User: The target is 2-amino-4-hydroxy-6-hydroxymethyldihydropteridine pyrophosphokinase from Euryhalocaulis.

Target sequence: MIIIALGGNRPFQGRPPEITLLKAIRALPEKGDVAVVARSGLWRSPAWPDPADPPYANAAARIETSLAPEALMTRLLEVEKAFGRDRAGEARWSSRTLDLDLIDYDGRTATGEHLTLPHPRAHKRAFVLAPVLDIAPEWSHPAHGRARSVLESLPGEARVGLSRLRLSPSQTHKRS

Starting binder sequence: SLLEEFEEFIEEFLENFFEILMALYNEMMKELKKGKKSPKEVLEEFMEDVDDLIDFYMEEFEKYMKEMEKRLKQ

Computed backbone of the complex, before any changes:
């Protein structure tokens, strides 16, 4: 399966990052050569390295495409630019308005200057694995095994503050 | 109880929805005060964002209701 991760922690054109992610998912199929097969819920994670920065919105999408992995990466970069380009001389902090990562492409392995498959850090990132499990609960990382087991084995620090917007993630929420 | 779980889900669902909706509303008001775009253009942009938000939350609600139906089967 082909899996894309989405993230952002800065407003784009005044809109919250959650809206940016939803609009980015809608933009993926606009040229007719990508189909979005499944979309995750919206997740929040603490910013790193400084958790005082705005929290990230995170999501994942499963897609189908005729694009080769390299062409798909080019398409993802085009979508990032569309959601991170301020016009008329505004400040250029936009690299954090939208990040699109290719997580897996049919279990392929590739190493190059512009593309590494599977994604080299996905297996260490709860904010990637949790949204991926929304859309692909049986997904196995080509090198690290079942994504659910990988997520469950991460240290607690890697999962601190990660929540799905639809569900309460912790009983500590319930003080009353 | 299943009722308490449903109530907690609905409360969190609505809380998250209104949080994002209020952020969109506040942006709309900022744009109206700036006066650089017509009020019609500003309202149309707001409604597009609200439509995207509603579509997302309706899909998530349907997923939840399907899961609840599975848990209620005899």
């Amino acid at each position: 399966m082909i899996i894309i991760a989405l993230g952002g922690n800065r407003p784009f054109q005044g809109r919250p990052p959650e809206i940016t992610l939803l609009k980015a998912i809608r933009a993926l199929p606009e040229k007719g050569d990508v189909a979005v097969v499944a979309r995750s819920g919206l997740w929040r994670s603490p910013a790193w390295p400084d958790p005082a920065d705005p929290p990230y919105a995170n999501a994942a999408a499963r897609i189908e495409t005729s694009l080769a992995p390299e062409a798909l990466m080019t398409r993802l970069l085009e979508v990032e630019k569309a959601f991170g380009r301020d016009r008329a001389g505004e400040a250029r902090w936009s690299s954090r308005t939208l990040d699109l990562d290719l997580i897996d492409y049919d279990g392929r392995t590739a190493t190059g200057e512009h593309l590494t498959l599977p994604h080299p850090r996905a297996h260490k990132r709860a904010f990637v694995l949790a949204p991926v499990l929304d859309i692909a609960p049986e997904w196995s990382h080509p090198a690290h095994g079942r994504a659910r087991s990988v997520l469950e084995s991460l240290p607690g620090e890697a999962r601190v503050g990660l929540s799905r917007l639809r569900l309460s993630p912790s009983q500590t929420h319930k003080r009353s | 109880s299943l009722l308490e779980e449903f109530e907690e889900f609905i409360e969190e669902f609505l809380e998250n929805f209104f949080e994002i909706l209020m952020a969109l509303y506040n942006e709309m008001m900022k744009e109206l005060k700036k006066g650089k775009k017509s009020p019609k253009e500003v309202l149309e942009e707001f409604m597009e964002d609200v439509d995207d938000l509603i579509d997302f939350y309706m899909e998530e609600f349907e997923k939840y209701m399907k899961e609840m139906e599975k848990r209620l089967k005899q």

Model: All structures and binding outcomes here are predicted from modelled complexes, not measured.

User: The first candidate makes E5D and E12G in the binder's first helix. E5 has no steady contact, and E12 lies against target L167. How do these substitutions alter the interaction?

Model: The predicted interaction is enhanced, and this candidate becomes the template, the basis for further substitutions. D5 hydrogen-bonds to target H173, while G12 only grazes target L165. The new bond may help, as may removing a charge beside a leucine.

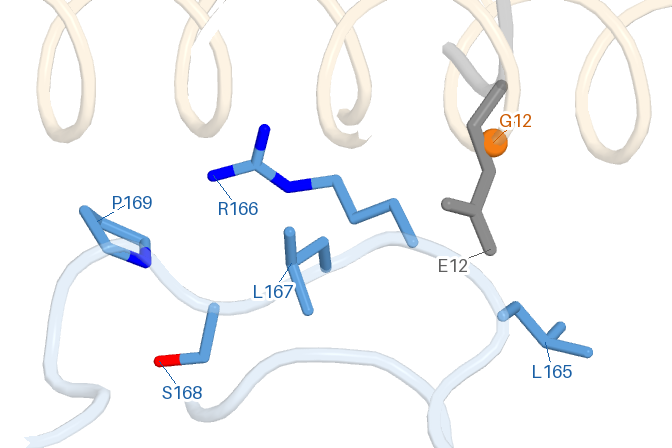
E12G near target L165 and L167, with the old side chain gray, the new one orange and target residues blue. Throughout, dashed lines are the polar contacts of just the one model drawn; the description keeps to bonds found in a majority of the models.

User: Summarise the binding consequence of E48L with D49E, in the second helix. E48 grazes target K23, while D49 forms salt bridges with target R15 and K23 and touches I19.

Model: Reduced predicted binding, with no reliable pose. Glutamate keeps the charge at 49 but may reach too far, and leucine removes an acid near a basic patch.

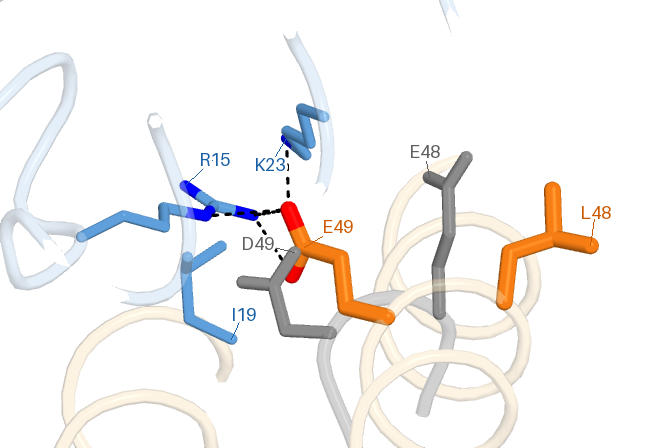
D49E and E48L beside target R15, I19 and K23.

User: Binder F56 nestles against target L22, R39, G41 and L42, and Y57 brushes target L165. Would F56H with Y57H lose grip?

Model: Yes, the predicted grip loosens greatly. The model cannot place this binder with confidence, but smaller, more polar rings plausibly cover these leucines less well.

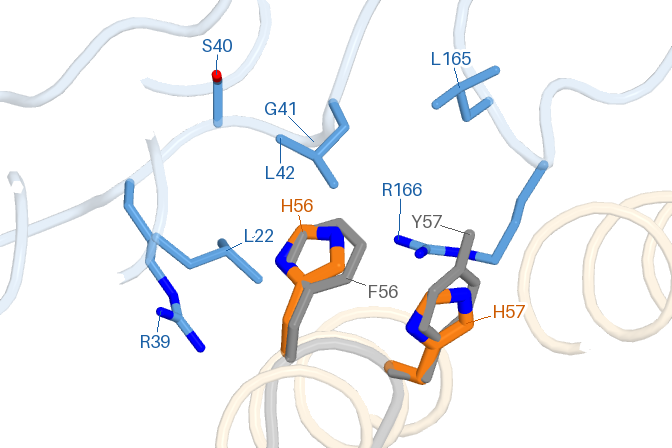
F56H and Y57H near target L22, L42 and L165.

User: Do F13N, E27N and F56E together bring stronger binding than the template? F13 skims target R166, E27 rests on target G14, and F56 occupies the patch around target L22 and L42.

Model: No, predicted binding weakens, and the pose is uncertain. Losing nonpolar surface from the phenylalanines may matter, but no single substitution can be blamed.

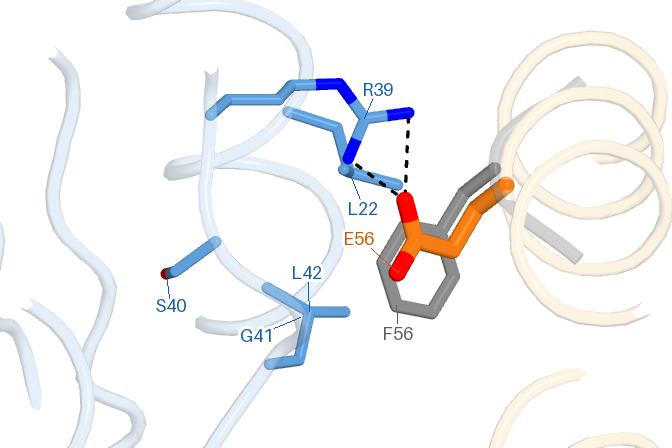
F56E beside target L22, R39 and L42.

User: State how Y57L with E60V alters the interaction. Y57 lightly touches target L165, and E60 makes salt bridges with target R39 and R166.

Model: The modelled interaction is diminished, with no dependable pose. Valine is short, cannot hydrogen-bond through its side chain and suits helices poorly, though losing the tyrosine could also be the cause.

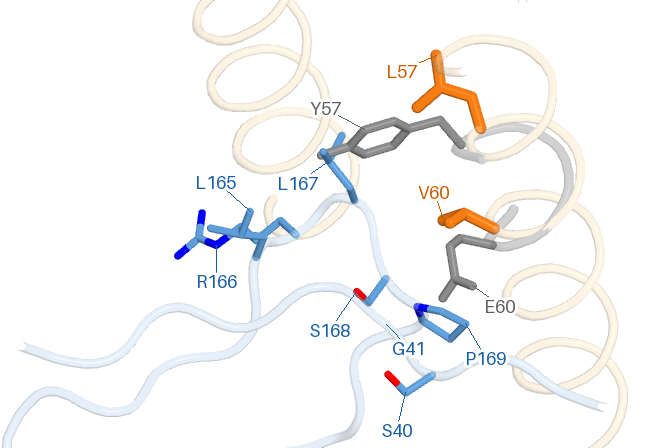
E60V and Y57L near target G41, L165 and R166.

User: What is the binding consequence of E48D, D52L and E69I? E48 grazes target K23, D52 pairs with target K23 and R26, and E69 has no steady partner.

Model: Greatly enhanced predicted binding, making this the new template. L52 packs against target L22 and K23, D48 takes over the salt bridge to target R26, and I69 stays out of contact. The likely gain is nonpolar packing while R26 keeps an acidic partner, although no substitution is tested alone.

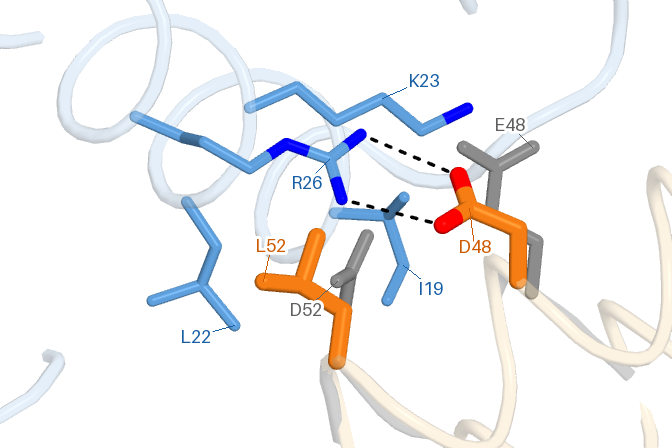
D52L and E48D beside target L22, K23 and R26.

User: In the first helix, E8 touches target P169, L24 target I19, and E27 target G14. Would E8I, L24F and E27D together loosen the grip?

Model: Yes, the computed grip is far looser, and no trustworthy pose emerges. Phenylalanine may crowd the target's loop, or aspartate may be too short to rest on it.

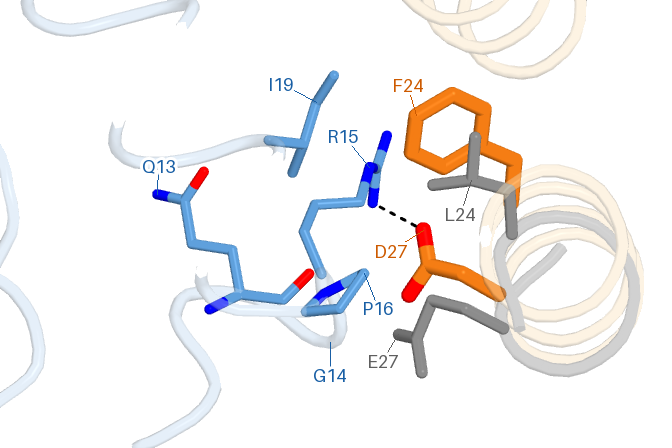
L24F and E27D near target G14, P16 and I19.

User: Does E27R with E45M strengthen binding? E27 lies on target G14, and E45 forms a salt bridge with target R15.

Model: No, predicted binding weakens. R27 hydrogen-bonds to the backbone of target Q13 but brings positive charge close to target R15, which M45 hardly reaches. Trading attraction for repulsion at R15 probably outweighs the new bond.

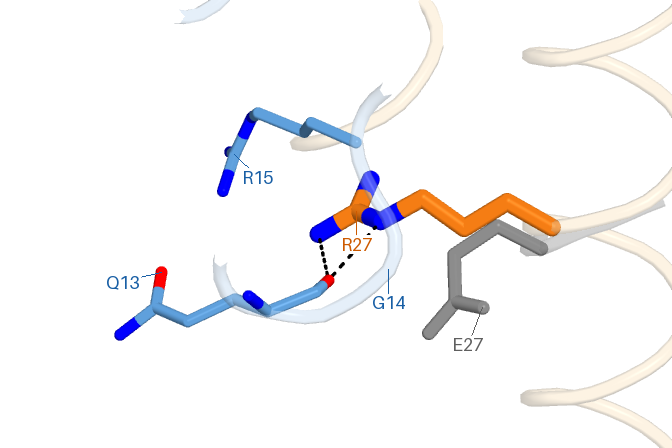
E27R beside target Q13, G14 and R15.

User: How do E8D and Y25E alter the interaction? E8 rests against target P169, while Y25 makes no lasting contact.

Model: They leave the predicted interaction essentially unaltered, so the template stays. D8 brushes target S168 and S170, and E25 has no partner, suggesting that neither position contributes much.

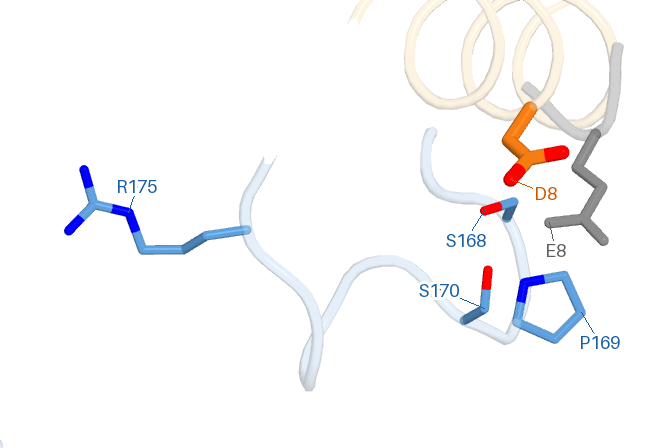
E8D near target S168, P169 and S170.

User: Summarise the effect of E27Q with E60Q. E27 touches target G14, and in this template E60 pairs with target R39 and R164.

Model: Enhanced predicted binding, and this candidate becomes the template. Q27 keeps the G14 contact, and Q60 settles against target L165. Binder E31 also gains a salt bridge to target R15. Glutamine keeps glutamate's length and polarity without its charge, which may suit these spots despite the lost salt bridges.

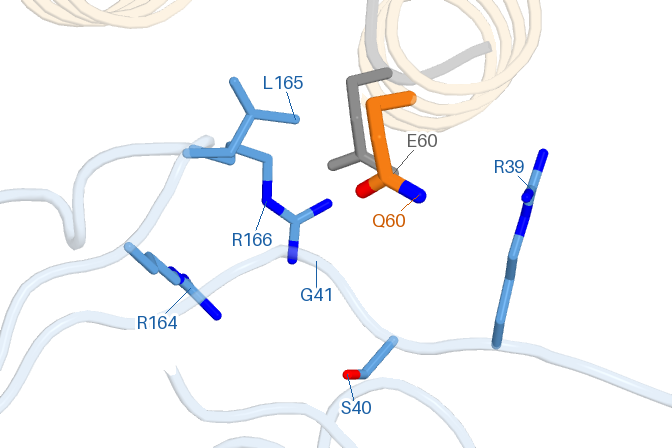
E60Q among target R39, R164 and L165.

User: Would a candidate with E45Y, F56W and K63Y lose grip? E45 pairs with target R15, F56 contacts target L22, R39, G41, L42 and L165, and K63 hydrogen-bonds to the backbone of target R39.

Model: Yes, its predicted grip loosens sharply. W56 reaches target I25 and S40 but leaves L165, Y45 only skims target R15, and Y63 has no steady contact. The larger ring apparently cannot repay the lost polar bonds, and may itself fit poorly.

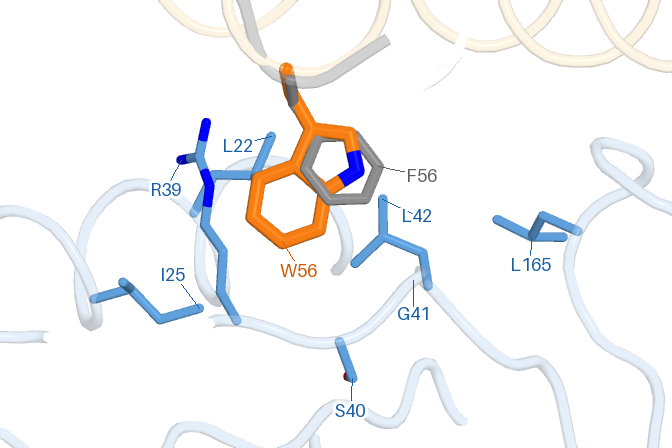
F56W among target L22, I25, L42 and L165.

User: Do R71K and K73A bring stronger binding? Both sit near the binder's C-terminus, without steady target contacts.

Model: No, predicted binding roughly matches the template, which is retained. The new side chains also stay clear of the target, which probably explains their small effect.

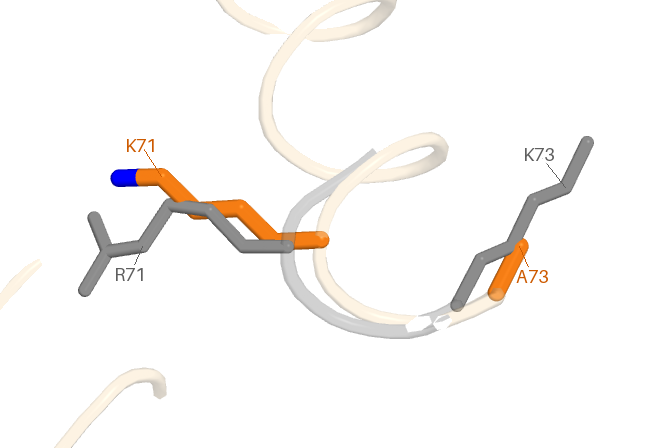
R71K and K73A, with no target residue close enough to draw.

User: State how D49Q with E67T alters the interaction. D49 forms salt bridges with target R15 and K23, and E67 has no regular partner.

Model: The predicted interaction is greatly diminished. Q49 hydrogen-bonds to target R15 and touches I19 and K23, but the salt bridges vanish, as does the one from binder E31 to R15. With T67 out of contact, the missing charge at 49 is the likelier cause.

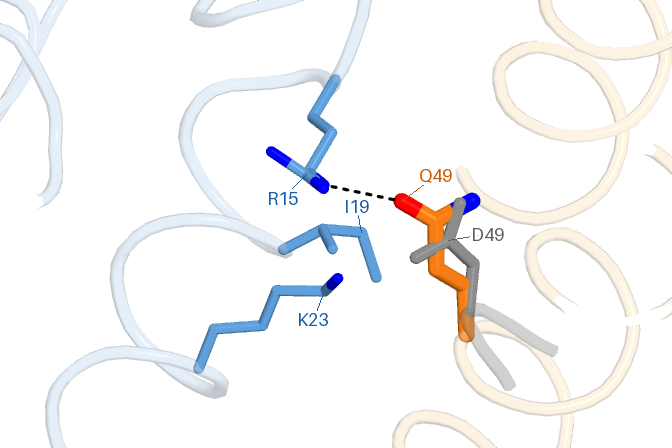
D49Q beside target R15, I19 and K23.

User: What follows for binding from D49A with E67K, replacing that same bridging aspartate and uninvolved glutamate?

Model: Greatly reduced predicted binding. A49 scarcely reaches target R15 and I19, K67 finds no partner, and binder E31 again loses its salt bridge. Together with the glutamine and glutamate candidates, this suggests that position 49 needs both negative charge and short reach.

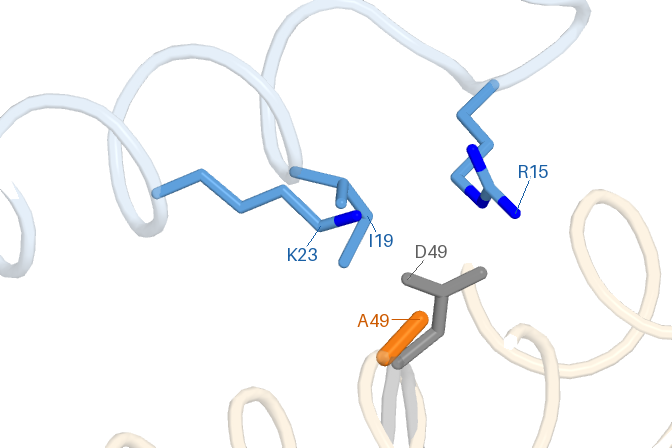
D49A near target R15, I19 and K23.

User: F56 covers the patch around target L22 and L42, and E59 forms a salt bridge with target R39. Would F56E with E59R lose grip?

Model: No, the predicted grip stays about the same, and the template is kept. E56 still touches target L22 and L42 and now pairs with R39. R59 hydrogen-bonds to the backbone of target R39 and S40, despite the nearby like charge. These bonds may offset the lost ring, a compensation unavailable to the earlier F56E candidate, which also differed elsewhere.

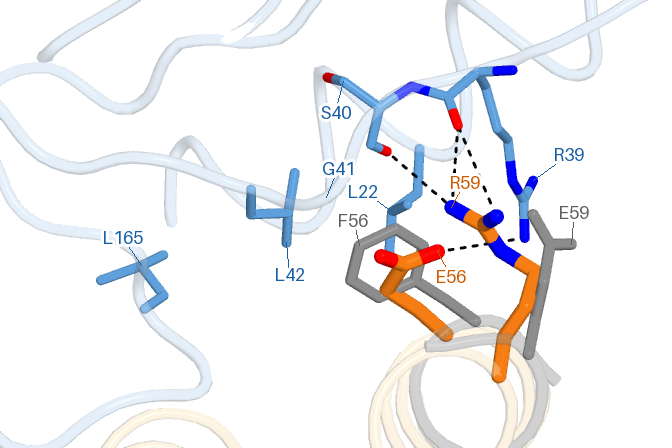
F56E and E59R beside target L22, R39, S40 and L42.

User: Does L24F with F56L strengthen binding? L24 contacts target I19, and F56 spans target L22, R39, G41, L42 and L165.

Model: No, predicted binding weakens greatly, and the binder shifts. F24 spreads over target G14, R15, P16 and I19, while L56 lies against target E18, L42 and L167. Binder E19 loses its salt bridge to target R44, and binder I20 leaves target E18 and I19. Moving bulk from one helix to the other seems to unseat the interface.

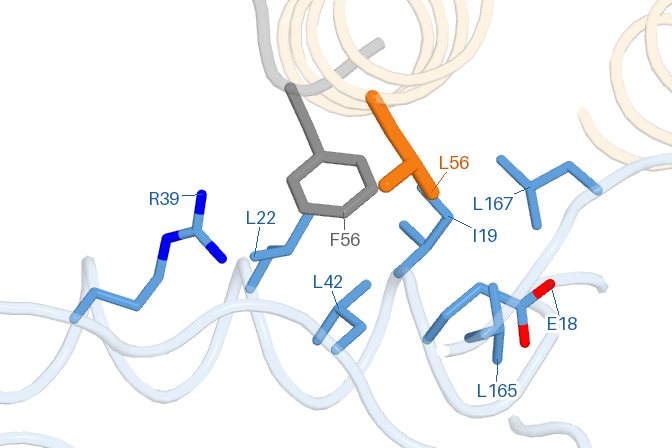
F56L near target E18, L22, L42 and L167.

User: Which design comes out best overall?

Model: The template carrying E5D, E12G, E27Q, E48D, D52L, E60Q and E69I. Its modelled interface is confident, and it is predicted to bind far better than the start.

Final sequence: SLLEDFEEFIEGFLENFFEILMALYNQMMKELKKGKKSPKEVLEEFMDDVDLLIDFYMEQFEKYMKEMIKRLKQ

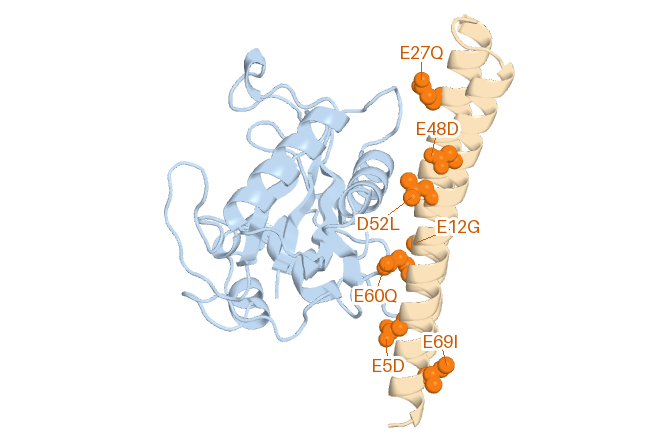
The whole final complex, with the target pale blue, the binder pale orange and side chains that differ from the start as orange spheres.

User: What does this target want from a binder?

Model: The predictions favor a nonpolar centre edged by acids. Binder I20, L24 and L53 cover target I19, L52 lies on target L22, and F56 fills the patch around target L22, L42 and L165. Around them, binder E31 and E45 pair with target R15, D49 with R15 and K23, D48 with R26, E59 with R39, and E19 with R44. Binder K63 adds a hydrogen bond to the backbone of target R39.

Because substitutions come in groups, individual preferences are inferences. Aspartate at binder position 49 has the clearest support. The predictions also favor leucine at 52 alongside aspartate at 48, and glutamine at 27 and 60. Phenylalanine suits 56, although glutamate is tolerated when paired with arginine at 59.

They disfavor lengthening or neutralising D49, removing the acid at 45, placing positive charge near target R15, and enlarging L24 to phenylalanine. Candidates with histidine, tryptophan or leucine at 56 also fare far worse. Binder positions 25, 71 and 73, away from the interface, appear freer to vary.